# Side-chain swaps in a minibinder against a VOC family protein

The target was a VOC family protein from Pseudomonadota.

Target sequence: MFDHIGIKVRDLQASAAFYAAVLGPLGHELGYADEASVGFGPAAAPSLWLYACDTPVGPGSHIAFRAADPAAVDRFHRAALQAGGRDNGAPGPRPHYSDTYYAAFVIDPDGNNVEAVRP

Starting binder sequence: SMSLDEILKILRKRAKEKDARKLIKIAEKLKNKEKLTEEDQLDLYVIAAKEPYRKVTFSMMIHFVKLIKAARQ

Predicted complex (target, then binder):
């Protein structure tokens, strides 16, 4: 499916801190960092990229990351709130999606709706 | 980005703060080329979200990535 996704961020330092904190519980690593961009995912081949942006960013997007189990979803949500994210849906079942769907939602520094899900 | 010695000088001026003391220990590990534990990394990233530490911790993240890359080679 995706080789990588790039998102523009208004404050690279704030967004790098947020994504580093929330993606660690999901098994993803900080794999690249400089003053212009930061990369996460498999350390040798980052698949989520943050780019510093000096133009206005839009109203935000929705990104869902797979979690290995419900405990990883819970840790994702807790880390997000500690790292300056805003709650957008506490960890729990989403039976209208499927019988096993367990997810949490947070708002990142740029207004993106970021989800962790065990489908 | 700042060198690890510059980072330590800045952090030591704030050593009364618990978060600065946590960052000093992490920066010393980076300087000694020691691995960061999962707890070290979470502490780094959570503190990085706070205004007084944002620039210093971002530089520390850059050093951490360089250390990881060097260990793979």
């Amino acid at each position: 499916m995706f080789d990588h996704i790039g998102i523009k961020v208004r404050d690279l330092q704030a967004s790098a801190a947020f994504y580093a904190a929330v993606l660690g519980p999901l098994g993803h690593e900080l794999g690249y960092a400089d003053e212009a961009s930061v990369g996460f995912g498999p350390a040798a081949a980052p698949s989520l990229w943050l780019y510093a942006c000096d133009t206005p960013v839009g109203p935000g997007s929705h990104i869902a990351f797979r979690a290995a189990d419900p405990a990883a979803v819970d840790r994702f949500h807790r880390a997000a709130l500690q790292a300056g994210g805003r709650d957008n849906g506490a960890p729990g079942p989403r039976p209208h999606y499927s019988d096993t769907y367990y997810a949490a939602f947070v708002i990142d520094p740029d207004g993106n709706n970021v989800e962790a899900v065990r489908p | 980005s700042m060198s690890l010695d510059e980072i330590l000088k800045i952090l030591r001026k704030r050593a009364k703060e618990k978060d600065a003391r946590k960052l000093i220990k992490i920066a010393e590990k980076l300087k000694n080329k020691e691995k960061l534990t999962e707890e070290d990394q979470l502490d780094l990233y959570v503190i990085a979200a706070k205004e007084p530490y944002r620039k210093v911790t971002f530089s520390m993240m850059i050093h951490f990535v360089k250390l990881i890359k060097a260990a793979r080679q």

Nothing was measured at the bench; all structures and all effects on binding were predicted computationally.

## 1. p.Lys55Glu

The p.Lys55Glu variant showed essentially unchanged predicted binding relative to the starting design. In binder helix 4, lysine and glutamate alike only grazed target Gln13, which may explain why reversing the charge mattered so little. The starting design remained the running best.

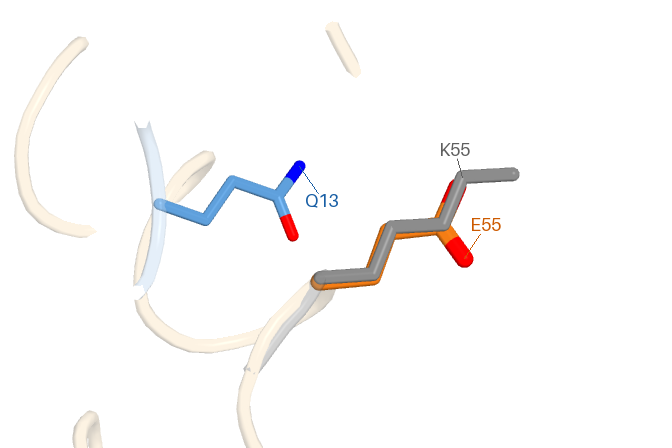
The p.Lys55Glu swap beside target Gln13, with the old side chain in gray, the new one in orange and the target residue in blue. Throughout, dashed lines are the polar contacts of just the one model drawn; the text goes by what most predictions agree on, which may be fewer bonds.

## 2. p.Lys69Ile

The p.Lys69Ile swap seemed not to matter for predicted binding. The helix 4 lysine had brushed target Gly31 and Tyr32, and isoleucine brushed only Gly31. Binder Arg72 shifted its packing from target Ala43 to Ala44 and hydrogen-bonded to the Ala43 backbone, without evident benefit. The swap was not kept.

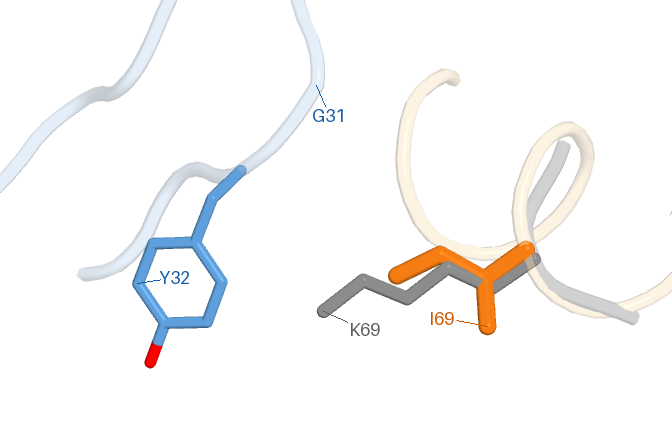
The p.Lys69Ile swap beside target Gly31 and Tyr32.

## 3. p.Ile68Lys

What p.Ile68Lys did was boost predicted binding greatly. In helix 4, isoleucine had scarcely reached target Leu30, whereas lysine formed a salt bridge with target Glu29 and a hydrogen bond to the Leu30 backbone. A long, positively charged side chain probably suited this loop, which offered polar partners that a hydrocarbon could not use. This candidate became the running best.

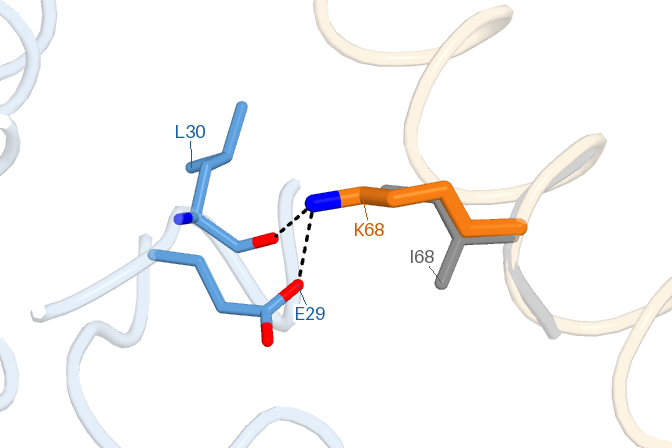
The p.Ile68Lys swap with target Glu29 and Leu30.

## 4. p.Val65Phe

Swapping in p.Val65Phe left a far weaker predicted binder. The helix 4 valine had rested against target Leu30, Gly31 and Tyr32. Phenylalanine lost Leu30, and binder Phe58 also parted from target Asp34 and Glu35. The ring was probably too bulky for a spot where the helix lay close to the target strand, and valine was retained.

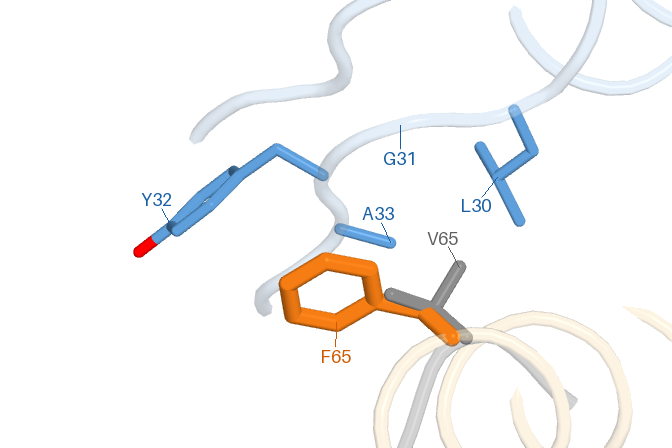
The p.Val65Phe swap with target Leu30, Gly31, Tyr32 and Ala33.

## 5. p.Phe58Leu

Binding after p.Phe58Leu was predicted to fall sharply. From helix 4, phenylalanine had spanned Leu12, Gln13 and Ala16 on a target helix and Asp34, Glu35 and Val38 in the neighbouring strands and loop. Leucine reached only Leu12 and Gln13, suggesting that it was too small to bridge these surfaces. Binder Val46 also lost target Gln82, although the backbone of binder Ser1 gained a hydrogen bond to target Glu35. The candidate was discarded.

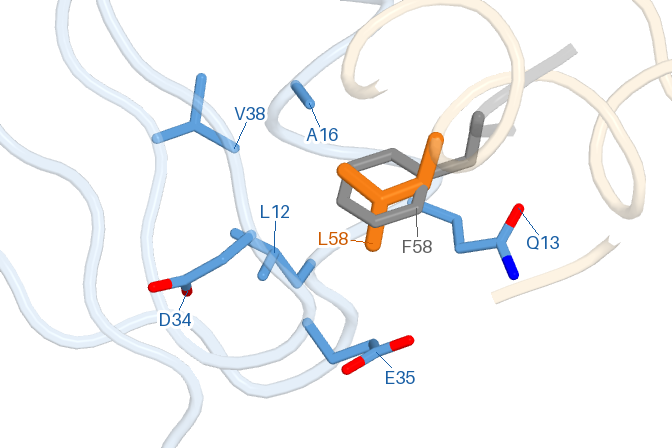
The p.Phe58Leu swap among target Leu12, Gln13, Ala16, Asp34, Glu35 and Val38.

## 6. p.Tyr45Phe

The p.Tyr45Phe variant showed reduced predicted binding. In helix 3, phenylalanine preserved the tyrosine's packing against target Ala20 and Ala21 and added Leu30. Target Glu35 lost contact with binder Phe58 and gained a hydrogen bond from the binder's Ser1 backbone. The missing hydroxyl had no identified partner, so the local contacts did not explain the decline. Tyrosine stayed.

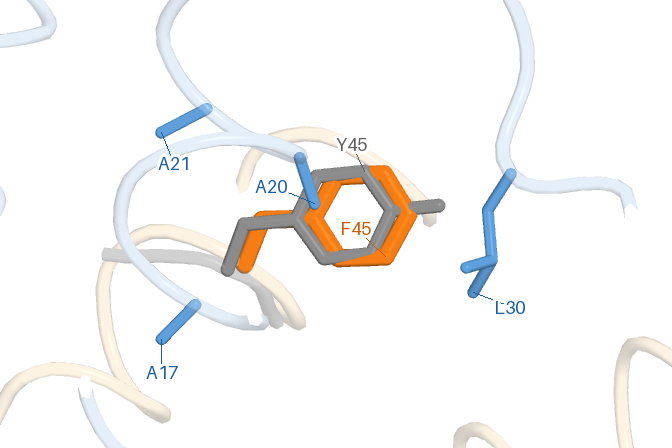
The p.Tyr45Phe swap with target Ala17, Ala20, Ala21 and Leu30.

## 7. p.Tyr45Arg

The p.Tyr45Arg swap seemed to hurt predicted binding. Arginine held on to target Ala20 but lost Ala21, while binder Val46 and Phe58 separated from target Gln82 and Glu35, respectively. The bond from binder Ser1 to target Glu35 appeared again. A flexible, charged chain presumably covered these helical alanines less well than an aromatic ring, and the swap was dropped.

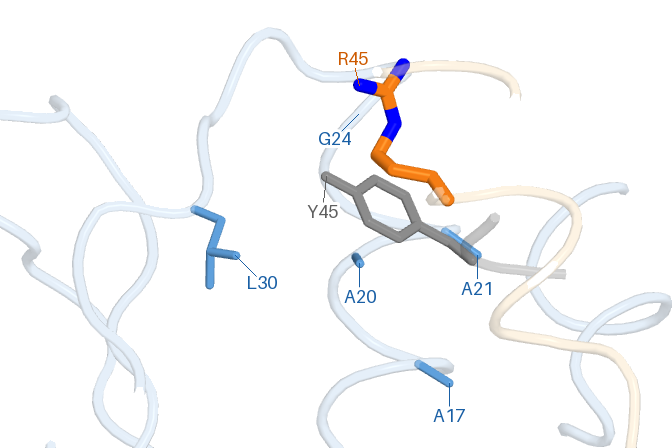
The p.Tyr45Arg swap with target Ala17, Ala20, Ala21, Gly24 and Leu30.

## 8. p.Ile62Lys

The effect of p.Ile62Lys was to improve predicted binding. The helix 4 isoleucine had lain against target Ala33 and Asp34. Lysine kept Ala33 and formed a salt bridge with target Glu35, although binder Phe58 gave up target Leu12 and Glu35. Placing a positive charge beside this acidic stretch apparently outweighed those losses. The swap joined p.Ile68Lys in the running best.

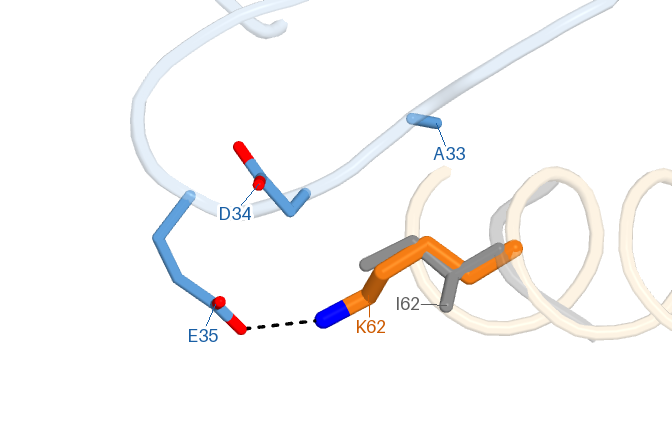
The p.Ile62Lys swap with target Ala33, Asp34 and Glu35.

## 9. p.Pro52Glu

Introducing p.Pro52Glu left an about equally good predicted binder. Neither residue at this binder loop position made lasting contact with the target, so the added charge and backbone freedom seemed to have little to act on. Proline was retained.

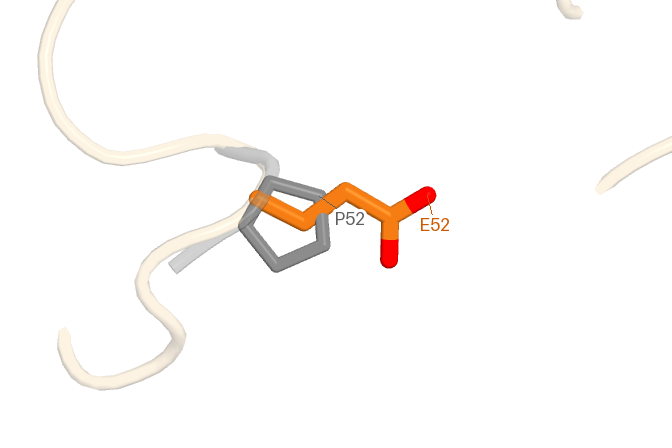
The p.Pro52Glu swap, with no target residue near enough to draw.

## 10. p.Lys22Leu

Binding after p.Lys22Leu was predicted to be much the same. This helix 2 position had no persistent target contact before or after, and the hydrophobic leucine presumably found no target surface to bury against. The running best was unchanged.

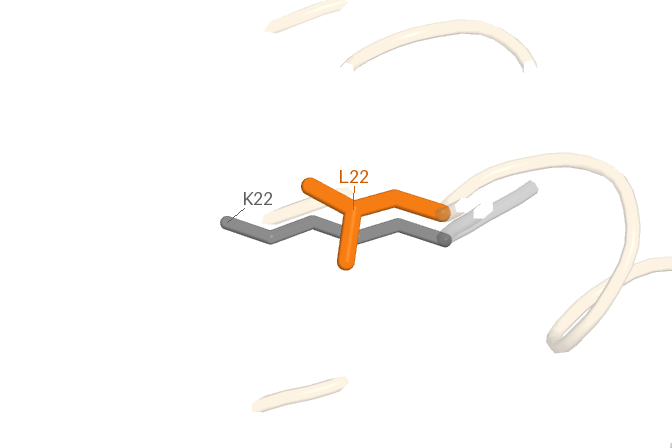
The p.Lys22Leu swap, with no target residue within drawing range.

## 11. p.Lys62Arg

The p.Lys62Arg variant showed about the same predicted binding as the running best. Arginine lacked the lysine's salt bridge to target Glu35, but lay against target Ala33 and Asp34 and hydrogen-bonded to the Ala33 backbone. The site therefore seemed to favor a long, positive side chain without requiring that particular bridge. Lysine stayed.

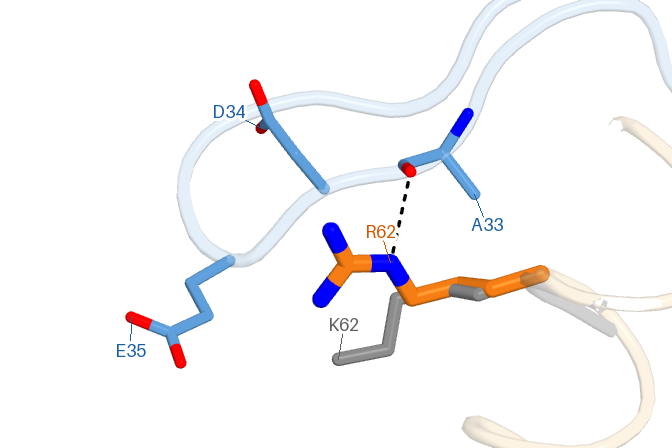
The p.Lys62Arg swap with target Ala33, Asp34 and Glu35.

## 12. p.Met61Gln

The p.Met61Gln swap appeared to damage predicted binding severely. Methionine had extended from helix 4 to target Ala16 and Leu30. The candidate could not be placed reliably on the target, so its contacts were unknown. Burying a polar amide against this nonpolar patch would plausibly have been costly, despite the similar side-chain length. Methionine was kept.

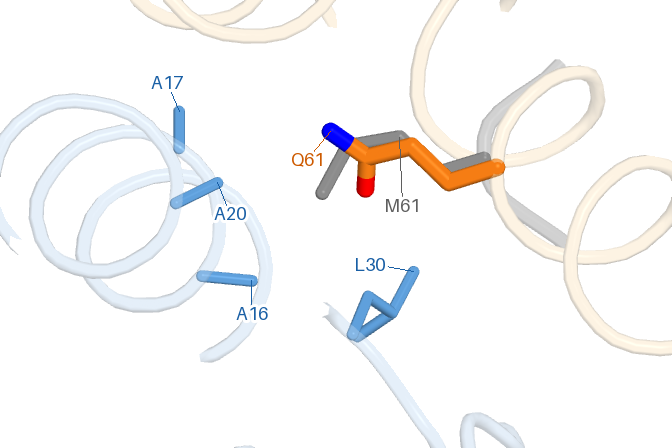
The p.Met61Gln swap with target Ala16, Ala17, Ala20 and Leu30.

## 13. p.Tyr45Leu

What p.Tyr45Leu did was reduce predicted binding greatly. Tyrosine had covered target Ala20 and Ala21, whereas the leucine candidate yielded no trustworthy bound arrangement. Hydrophobicity alone seemed insufficient, and since arginine had cost less, reach or a flat surface may have mattered. The candidate was rejected.

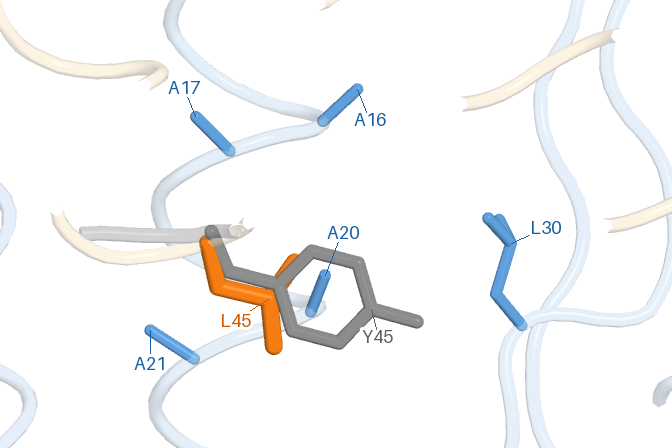
The p.Tyr45Leu variant laid onto the earlier design's pose, with target Ala16, Ala17, Ala20, Ala21 and Leu30.

## 14. p.Tyr45Phe

Swapping in p.Tyr45Phe, now in a binder carrying Lys62, left predicted binding about as it was. Both rings rested on target Ala20 and Ala21, though binder Arg54 lost target Ala14. Because the same swap had been unfavorable in candidate 6, any value of the hydroxyl may have depended on the surrounding sequence; the contacts did not show why. Tyrosine was retained.

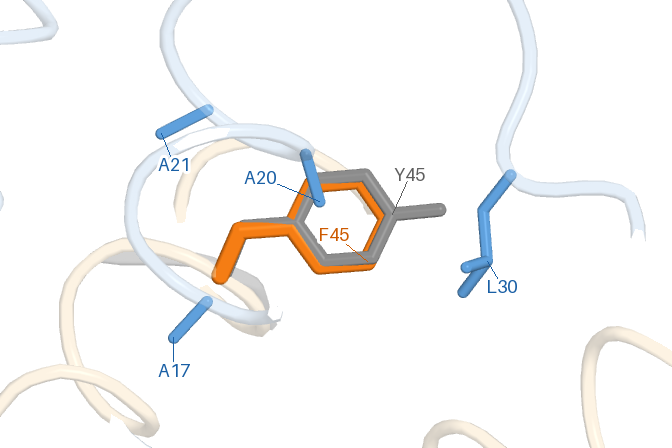
The p.Tyr45Phe swap beside target Ala17, Ala20, Ala21 and Leu30.

## 15. p.Val46Ala

Binding after p.Val46Ala was predicted to be far weaker. Valine had reached from helix 3 to Gln82 on a target helix, but alanine made no stable contact. Binder Phe58 regained target Leu12, and binder Met61 moved from target Ala16 to Ala17. The valine's branched side chain probably helped seat helix 3, and it was kept.

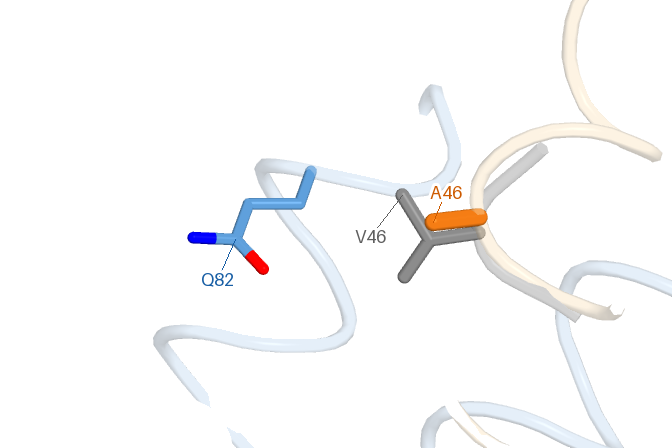
The p.Val46Ala swap beside target Gln82.

## 16. p.Thr57Gly

The p.Thr57Gly variant showed improved predicted binding. Neither residue at this helix 4 position engaged the target steadily, but binder Lys50 gained a hydrogen bond to the backbone of target Gln82, and binder Met61 added target Ala17. Although glycine usually destabilizes helices, removing the side chain may have let neighbouring residues settle closer to the target. This candidate became the running best.

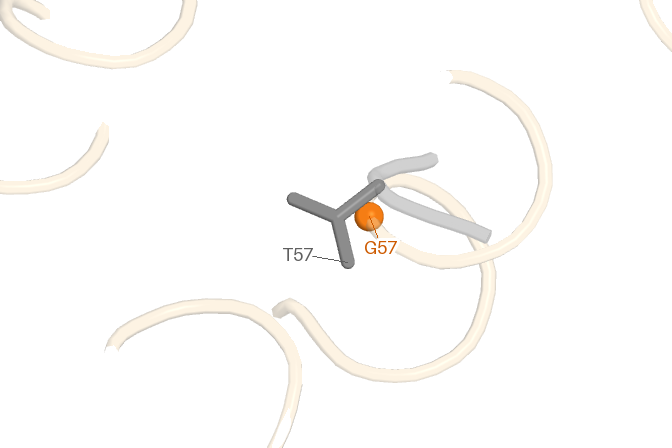
The p.Thr57Gly swap, with no target residue close enough to show.

## 17. p.Ala49Arg

The p.Ala49Arg swap seemed to weaken predicted binding. The helix 3 alanine had sat against target Ala17 and Ala83. Arginine added target Ala14 and Phe18 and a hydrogen bond to the Ala83 backbone, while binder Leu42 and Val46 gained target Ala79 and Ala83, respectively. However, binder Lys50 lost its bond to target Gln82, and binder Arg54 lost target Gln13 and Ala14. The larger residue probably displaced interactions worth more than those it created, and alanine stayed.

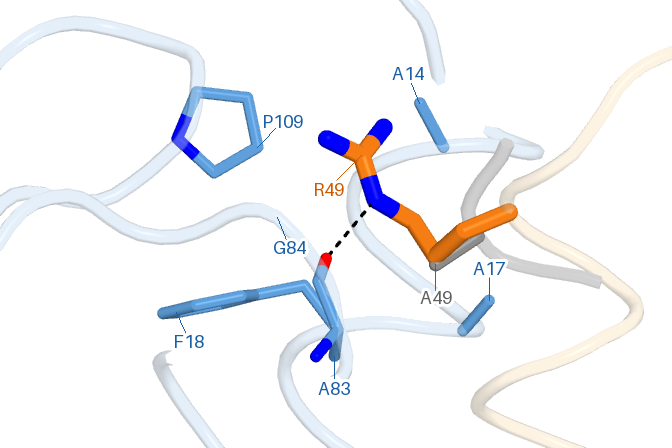
The p.Ala49Arg swap among target Ala14, Ala17, Phe18, Ala83, Gly84 and Pro109.

## 18. p.Lys55Arg

In essence, p.Lys55Arg left predicted binding as it was. Arginine, like lysine and glutamate before it, only skimmed target Gln13, consistent with a peripheral position indifferent to charge. The swap was not adopted.

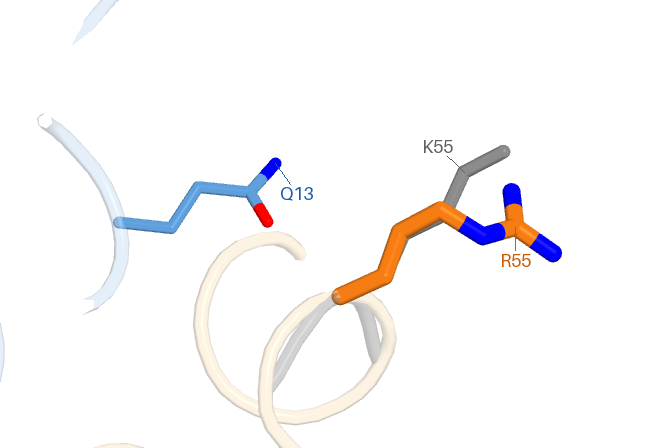
The p.Lys55Arg swap beside target Gln13.

## The final design and what the predictions favored

The overall best was candidate 16, which carried p.Thr57Gly, p.Ile62Lys and p.Ile68Lys. It was predicted to bind far better than the starting design, and its interface was modelled with confidence.

Final binder sequence: SMSLDEILKILRKRAKEKDARKLIKIAEKLKNKEKLTEEDQLDLYVIAAKEPYRKVGFSMMKHFVKLKKAARQ

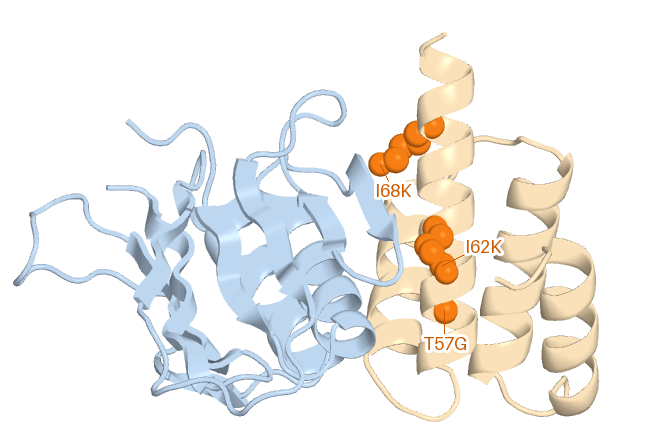
The whole final complex, with the target in pale blue, the binder in pale orange and the side chains that differ from the start as orange spheres.

The predictions favored a closely fitted, largely nonpolar core on binder helices 3 and 4. Helix 3 did best with an aromatic ring at position 45, most dependably tyrosine, over target Ala20 and Ala21, valine at 46 against target Gln82, and a small alanine at 49. Helix 4 did best with phenylalanine at 58 to bridge the target's helix and strands, methionine at 61 against target Ala16, Ala17 and Leu30, and a compact valine at 65.

Around this core, they favored positive side chains facing acidic target residues: lysine at binder position 68 for Glu29, and lysine or arginine at 62 near Asp34 and Glu35. Binder Arg54 also paired with target Asp11, and binder Leu42 met target Ala21, though neither was varied. Glycine at binder position 57 seemed to help indirectly, whereas the swaps tried at 22, 52, 55 and 69 made little difference.

The predictions disfavored shrinking binder residues 46 or 58, adding bulk at 49 or 65, making 61 polar, and replacing the ring at 45 with leucine or arginine.